# Tuning an antibody Fv against a Clostridiaceae DUF3343 domain-containing protein

Target, the DUF3343 domain-containing protein: MEEFYLLTFKNTHDAIGCEKLLKEKKLMLQIMPTPTSMTKSCGISIKVSKESIEEIKALINRNELSVKVIYLYIERQFTVINIDK

Starting Fv: VH: DVQLQESGPSLVKPSQTLSLTCSVTGDSSRERSWSWIRKFPGNRLEYMGYVTYSGSANYNPSLKSRISITRDTSKNQYYLDLNSVTTEDTATYYCANYRLDYWGQGTLVTVSA VL: DIVLTQSPATLSVTPGNSVSLSCRASQSVYNMLHWYQQKSHESPRLLIKYASDRESGIPSRFRGRGRGTRFRLSINSVETEDFGMYFCQQSYFLPATFGGGTKLEIK

A model of the two together, with the target as the first chain:
């Protein structure tokens, strides 16, 4: 049963910056093509584990990452989650 | 091929905790995450939250400080606890799978002094 | 939270006539809008998923359409078994939210 988060970006620069920072912090990530249903997003997305999401939210709140949308994937469905500081 | 049944008290006093059980039977091999929904008098439906196979839970922010959704996978049972209830929590409570295509029959819970 | 506004609140119809129910979202939910029927003393029943995909076992007289913020459920040639409540529900944003419902009743 697969449960993960998907980070999407407004441009490639932000995606590359996110990949670099997550690697520096040794957080698990997987680069993926952005699903076609997620329009107005850069074609590069980053899959992260549920264990990393709170740290990633903190990085976003400190403006260390620029993420367009965080999606939660469970039961074969993506759902937008709110980024509350 | 999946059946859900809610059980628990039909009457709860204000300030107490409302506790309900969802029992899942049939072939649940494709459905591993479960939701609670309630329907108020006047036909307003409110999504309360879910629990996943791994035990992660997520709650409607309007209920976050009062709600707990847990599971016992060995019994194939899923639990709703709603603390500090008021008469505004009077509703029919449903359990369902995460995608909301299988629903239990619902149980009416009245909160009254 | 995403508000779903259903109209009309009540729709009276003679069996055999066709009807159309409206659901409007406060912001785009893309195609992640679903329709449910709830008859008296029953639990909600999924009719249409993802705006237009009929659930298995749902008669072809039920048809959904829409994307973004405006959605419709059509029932062609209403049958007596169709009377009851109809709800839309969005699954694009957490928490999932439901519309206020349309009551379909016999004229």
């Amino acid at each position: 049963m697969e449960e993960f988060y998907l980070l999407t970006f407004k441009n490639t620069h932000d995606a590359i910056g996110c990949e670099k920072l997550l690697k520096e912090k040794k957080l698990m990530l997987q680069i993926m093509p952005t699903p076609t249903s997620m329009t107005k997003s850069c074609g590069i997305s980053i899959k992260v584990s549920k264990e990393s999401i709170e740290e990633i939210k903190a990085l976003i709140n400190r403006n260390e990452l620029s993420v367009k949308v965080i999606y939660l994937y469970i039961e074969r469905q993506f759902t937008v989650i709110n980024i509350d500081k | 091929d999946v059946q859900l049944q809610e059980s628990g008290p039909s009457l709860v006093k204000p300030s107490q905790t409302l506790s309900l059980t969802c029992s899942v039977t049939g072939d649940s091999s494709r459905e591993r995450s479960w939701s609670w929904i309630r329907k108020f008098p006047g036909n307003r439906l409110e999504y309360m939250g879910y629990v996943t196979y791994s035990g992660s839970a997520n709650y409607n922010p309007s209920l976050k400080s009062r709600i707990s959704i847990t599971r016992d996978t060995s019994k194939n049972q899923y639990y709703l606890d709603l603390n500090s209830v008021t008469t505004e929590d009077t509703a029919t409570y449903y359990c369902a799978n995460y995608r909301l295509d299988y629903w239990g029959q619902g149980t009416l819970v009245t909160v009254s002094a | 939270d995403i508000v779903l506004t259903q109209s009309p609140a009540t729709l009276s119809v003679t069996p055999g006539n066709s009807v159309s129910l409206s659901c409007r979202a406060s912001q785009s939910v893309y195609n992640m809008l679903h329709w449910y029927q709830q008859k008296s003393h029953e639990s909600p029943r999924l009719l249409i998923k993802y705006a237009s995909d009929r659930e298995s076992g749902i008669p072809s007289r039920f048809r959904g359409r829409g994307r973004g913020t405006r959605f419709r459920l059509s029932i062609n040639s209403v049958e007596t078994e169709d009377f009851g409540m109809y709800f839309c529900q969005q699954s694009y944003f957490l928490p999932a939210t439901f519309g206020g419902g349309t009551k379909l009743e016999i004229k």

Binder residues are marked HC (heavy chain) or LC (light chain) and numbered sequentially along each chain; unmarked residues belong to the target.

The site centred on the target's E75–R76 turn and its flanking strands. The HC loops gathered around I74 and E75, with CDR-H2 also reaching E3 and K50, while CDR-L3 paired with the backbone of V80. All structures and binding outcomes here came from computation rather than experiment. Each variant was compared with its parent, the best design up to that point.

## HC R99A

HC R99A weakened predicted binding. The arginine had rested against E75 and hydrogen-bonded to its backbone, which apparently outweighed any repulsion from nearby R76. The alanine variant could not be placed reliably, and the starting design remained the parent.

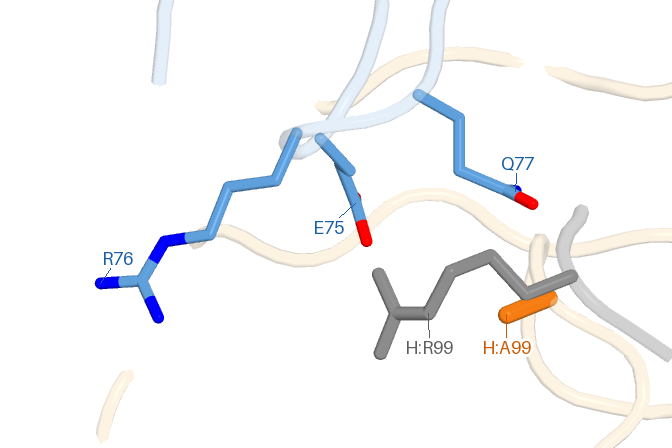
HC R99A beside E75, R76 and Q77, with the old side chain gray, the new one orange and target residues blue. Dashes in these pictures mark polar contacts in a single prediction; a bond that most other predictions lack is treated as absent in the text.

## HC T52S with LC M32K and F93K

Predicted binding became much stronger with HC T52S, LC M32K and LC F93K. HC S52 kept the hydrogen bond to E3 while shedding threonine's packing against E3 and I74. LC K32 exchanged methionine's contact with Q77 for a hydrogen bond to the F78 backbone. LC K93 still lay against V80 and added a hydrogen bond to N82.

Lysine may suit this strand edge because its aliphatic stem can pack while its tip donates hydrogen bonds, though no change was tested alone. Elsewhere, HC Y50 gained L72 and HC R99 gained Q77, while LC Y50 lost Q77 and LC Y92 lost Y71. All three changes were carried forward.

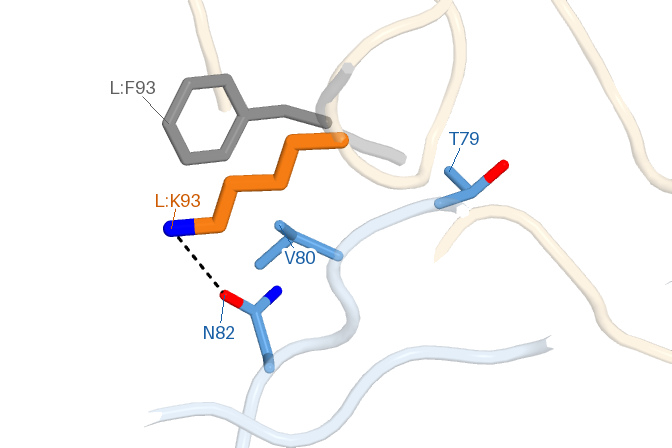
LC F93K with T79, V80 and N82.

## HC S29V

HC S29V strengthened predicted binding and was kept. This CDR-H1 serine had only grazed M1, and valine made no lasting contact, so any effect was probably indirect. LC Y50 regained its hydrogen bond to Q77, HC E31 no longer sat near the like-charged E75, and HC R32 stopped packing against M1.

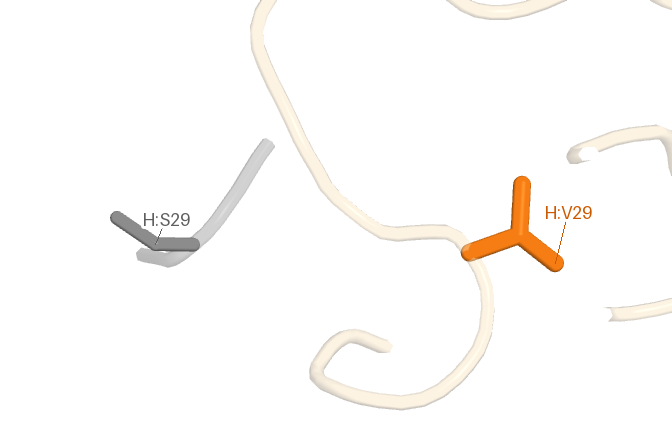
HC S29V, with the old binder overlaid on the new pose and no target residue close enough to draw.

## HC S52G, Y53W and Y98F

Together, HC S52G, Y53W and Y98F made predicted binding much weaker. Glycine removed the hydroxyl that bonded to E3. HC Y53 had nestled among M1, E2, I74 and E75, hydrogen-bonding to the E2 and E75 backbones; tryptophan kept only the packing with M1 and E2. HC F98 still covered I74 and E75, while HC S56 switched from K50 to E3, pointing tentatively to CDR-H2 as the trouble.

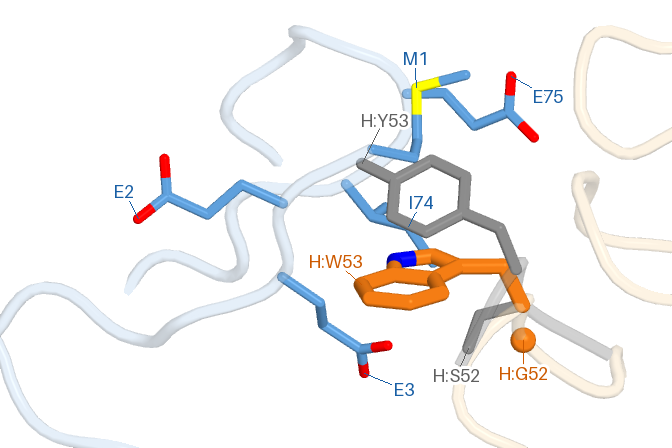
HC Y53W and S52G among M1, E2, E3, I74 and E75.

## HC S33N, S52V, Y53H and S54L

Predicted binding fell sharply with HC S33N, S52V, Y53H and S54L. Asparagine still bonded to E75, but the bond from its own backbone was lost. Valine and leucine could not replace the serine hydrogen bonds to E3 and K50, and histidine reached only M1. A new salt bridge from HC R99 to E75 evidently did not compensate.

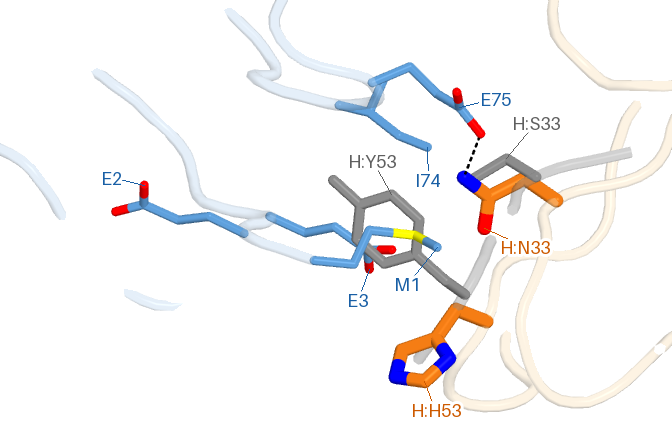
HC Y53H and S33N near M1, E3, I74 and E75.

## LC Y50L

LC Y50L left predicted binding essentially unchanged and was not adopted. The tyrosine's hydrogen bond to Q77 disappeared, as did the one from LC K32 to the F78 backbone, suggesting that neither was essential.

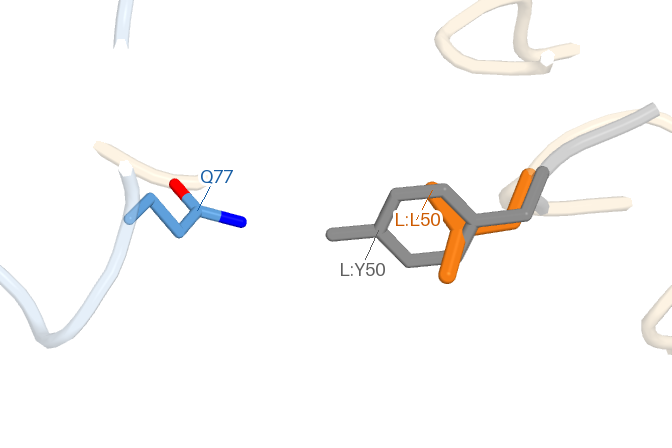
LC Y50L beside Q77.

## HC Y53W and S56G with LC Y92F

The variant carrying HC Y53W, HC S56G and LC Y92F was predicted to bind more weakly. Tryptophan lay against M1, E2, E3 and E75 without tyrosine's hydrogen bonds, and glycine gave up the bond to K50. LC F92 preserved both packing and backbone pairing with V80, so the HC changes seem likelier causes.

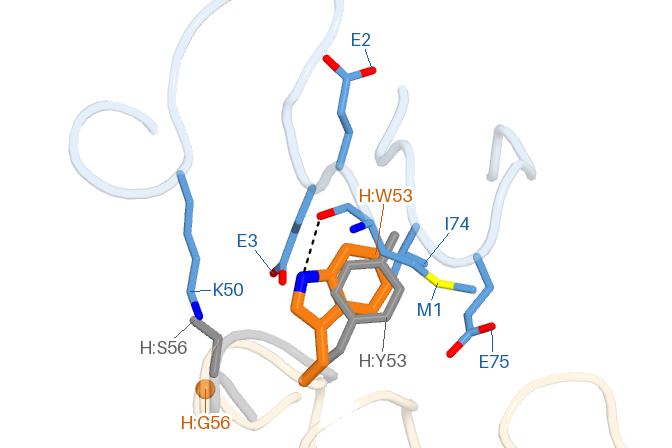
HC Y53W and S56G with M1, E2, E3, K50 and E75.

## HC Y50D, Y53L and S54I with LC Y92K

HC Y50D, Y53L and S54I plus LC Y92K gave far weaker predicted binding. No reliable complex emerged, so the new contacts are unknown. The changes removed aromatic rings that had covered I74 and V80, along with a hydroxyl serving E3 and K50.

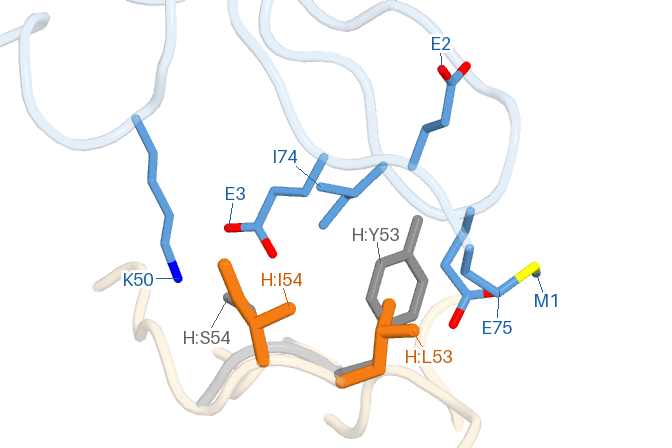
HC Y53L and S54I overlaid on the parent's pose, near E3, K50, I74 and E75.

## HC S52D, Y53H and S56G

With HC S52D, Y53H and S56G, predicted binding was much weaker and the docking uncertain. Aspartate put a negative charge where serine had bonded to acidic E3, a plausible source of repulsion. The side chains that had bonded to K50 and the E2 backbone were also gone.

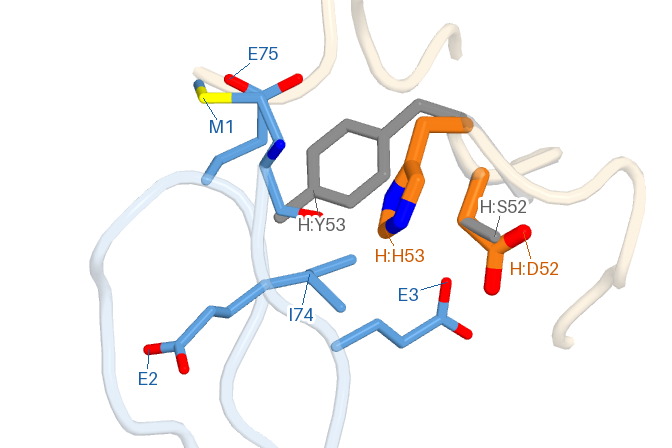
HC Y53H and S52D superimposed on the parent's pose, beside E2, E3 and E75.

## HC S33Y, Y53W and S54D

A large drop in predicted binding followed HC S33Y, Y53W and S54D. Without a dependable structure, I can only suggest that tyrosine crowded the spot where serine had held E75, and that aspartate was unwelcome beside E3.

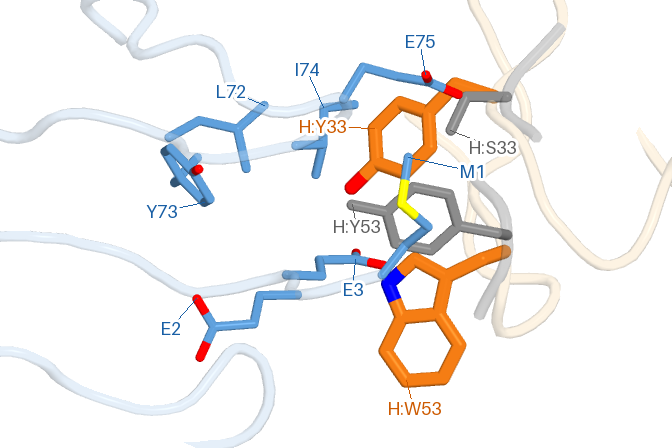
HC Y53W and S33Y laid over the parent's pose, with Y73, I74 and E75.

## HC R32G, Y53Q and S56M with LC S91A

Predicted binding was weaker after HC R32G, Y53Q and S56M with LC S91A. Glutamine packed against M1 and bonded to its backbone, but lost tyrosine's wider reach. Methionine leaned on K50 where serine had offered a hydrogen bond, probably a poorer match for a charged group. HC position 32 and LC position 91 made only glancing contact before and after.

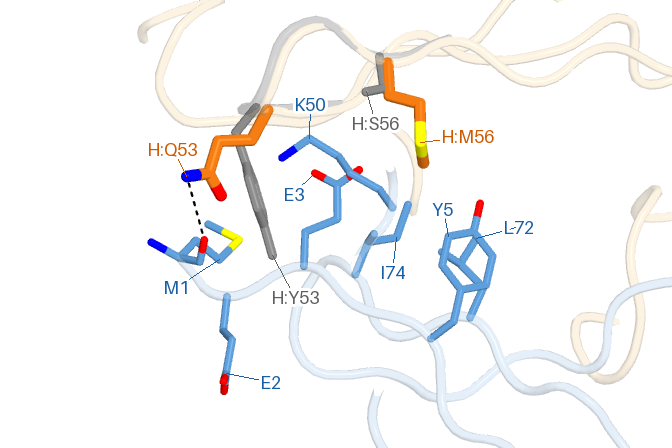
HC Y53Q and S56M around M1, E3, K50 and I74.

## HC E31D, R32S, Y50W and Y98P

HC E31D, R32S, Y50W and Y98P greatly weakened predicted binding, leaving no trustworthy pose. The first two positions had been peripheral, whereas both tyrosines had pressed against I74. Tryptophan may have been too large, and proline may have distorted CDR-H3 besides removing a ring.

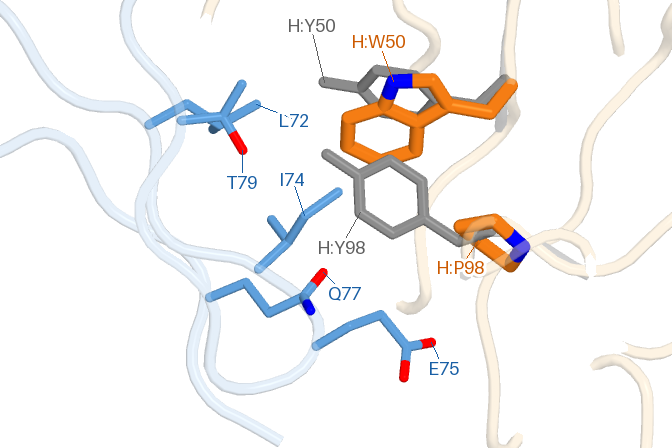
HC Y50W and Y98P overlaid on the parent's pose, by L72, I74 and E75.

## HC R32Y with LC Y50R, S91A and Y92S

Combining HC R32Y with LC Y50R, S91A and Y92S left predicted binding much weaker. HC Y32 gained packing with M1, but LC R50 lost Q77, and HC S56 let go of K50. LC A91 merely brushed T79, as serine had. LC S92 kept the backbone bond to V80 without packing against it, hinting that pairing alone was not enough.

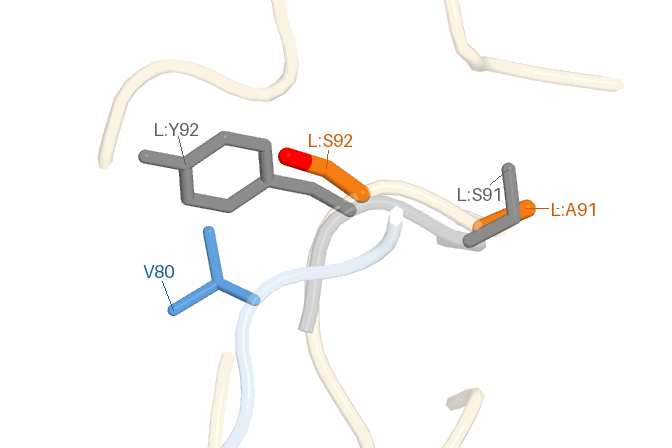
LC Y92S and S91A beside V80.

## HC S54N, S56D and Y98L with LC S91R

HC S54N, S56D and Y98L with LC S91R were predicted to weaken binding severely. No convincing arrangement was found. The changes altered the serines facing E3 and K50, removed a ring from I74 and E75, and added bulk near T79; any could have contributed.

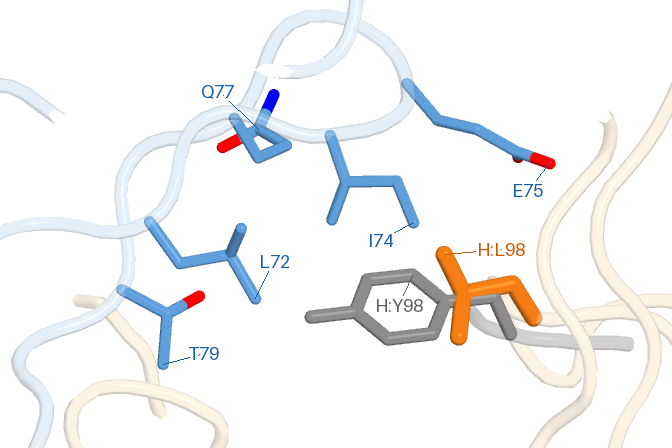
HC Y98L with L72, I74, E75, Q77 and T79.

## HC R32Y, S52D and Y53I with LC Y50E

Predicted binding dropped steeply for HC R32Y, S52D and Y53I plus LC Y50E. The complex was too uncertain to read, but aspartate again replaced a hydrogen-bond partner of E3, making charge repulsion one candidate explanation.

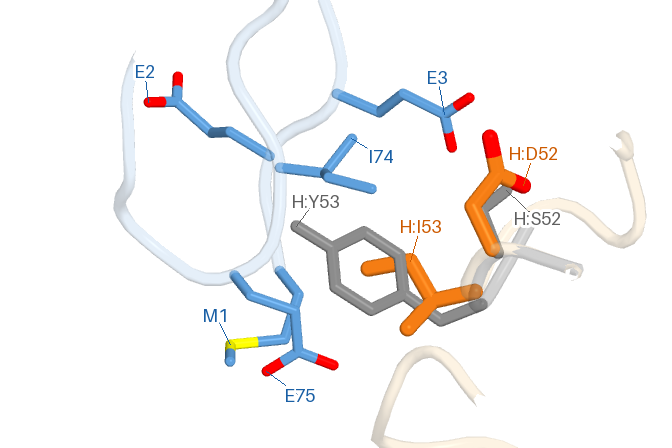
HC Y53I and S52D placed on the parent's pose, near E3, I74 and E75.

## HC Y98H

On its own, HC Y98H made predicted binding weaker. Histidine still lay against I74 and E75, but HC S33 lost a hydrogen bond to E75. The smaller, more polar ring probably covered I74 less well and gave less support to the neighbouring bonds.

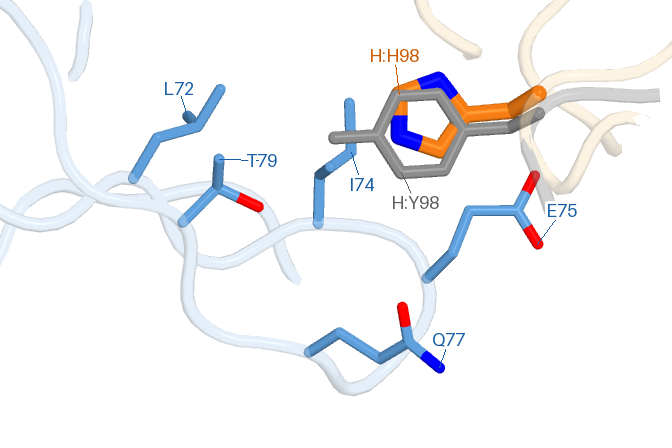
HC Y98H beside L72, I74 and E75.

## HC S33R, Y53N and S54K

Much weaker predicted binding resulted from HC S33R, Y53N and S54K, with no credible pose. Positive charges might seem suited to E75 and E3, but these long side chains probably could not fit where the serines had bonded at close range.

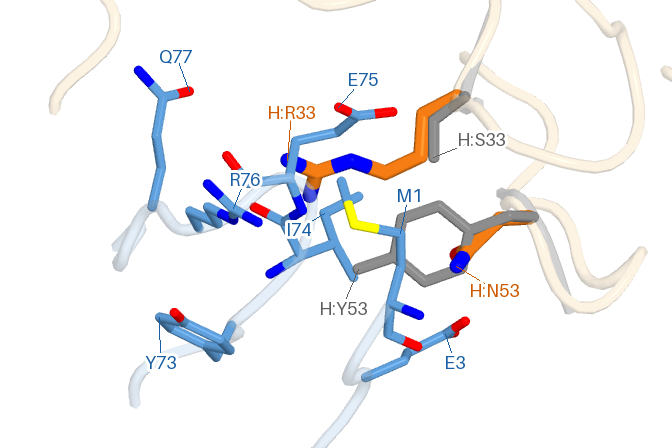
HC Y53N and S33R overlaid on the parent's pose, among E3, I74, E75 and R76.

## HC Y53S, A57I and N58Y with LC Y30N

Predicted binding was stronger with HC Y53S, A57I and N58Y plus LC Y30N, and all were kept. HC S53 surrendered tyrosine's contacts, barely reaching M1. HC positions 57 and 58 made no persistent contact before or after, and LC N30 only came within grazing distance of S37.

However, the HC S54 backbone gained a hydrogen bond to K50, and HC S56 gained one to E3. CDR-H2 may have settled more favorably, though no single change can be credited. Tyrosine at HC position 53 was dispensable in this setting, so its loss need not explain the earlier setbacks.

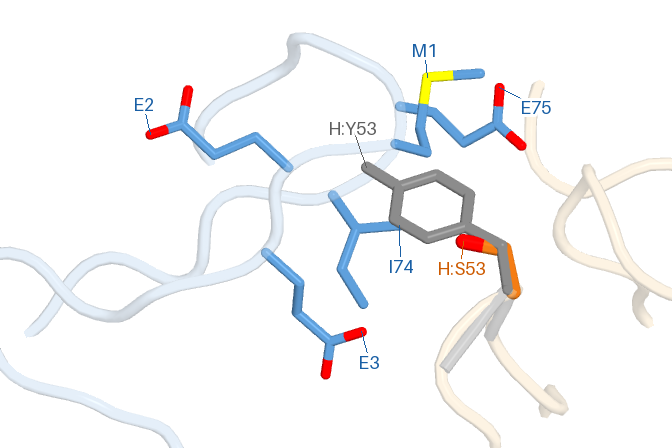
HC Y53S with M1, E2, E3, I74 and E75.

## The resulting Fv

The best design overall: VH: DVQLQESGPSLVKPSQTLSLTCSVTGDSVRERSWSWIRKFPGNRLEYMGYVSSSGSIYYNPSLKSRISITRDTSKNQYYLDLNSVTTEDTATYYCANYRLDYWGQGTLVTVSA VL: DIVLTQSPATLSVTPGNSVSLSCRASQSVNNKLHWYQQKSHESPRLLIKYASDRESGIPSRFRGRGRGTRFRLSINSVETEDFGMYFCQQSYKLPATFGGGTKLEIK

It carried HC S29V, T52S, Y53S, A57I and N58Y with LC Y30N, M32K and F93K. Predicted binding was far stronger than at the start, and the confidently modelled interface included a salt bridge from HC R32 to E75.

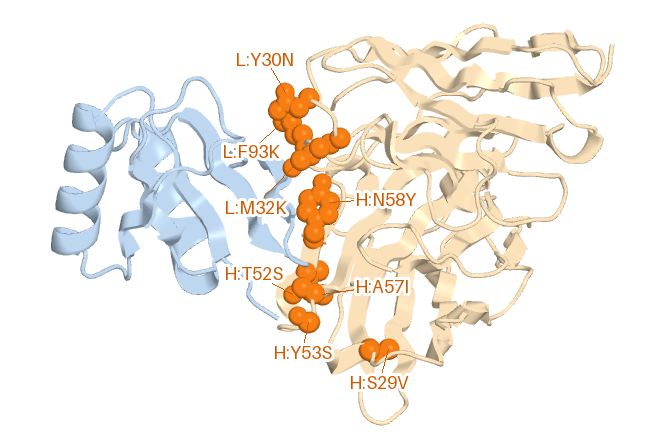
The final complex, with the target pale blue, the binder pale orange and side chains differing from the start as orange spheres.

## What this target wants

Around I74 and E75, the predictions favored a small hydrogen-bonding residue at HC 33, tyrosines at HC 50 and 98, and arginine at HC 99; single changes directly supported only the last two positions. Facing E3 and K50, they favored serines at HC 52, 54 and 56. Along the V80 strand, they favored backbone pairing through LC 92 and 94, with an aromatic ring and a leucine packing alongside, and lysine at LC 93 reaching N82.

The predictions argued against bulky, hydrophobic or charged replacements for those serines, against trimming the CDR-H2 ones to glycine, and against removing the rings over I74 and V80. Most of these warnings came from combined changes, so they apply more firmly to each patch than to any one residue.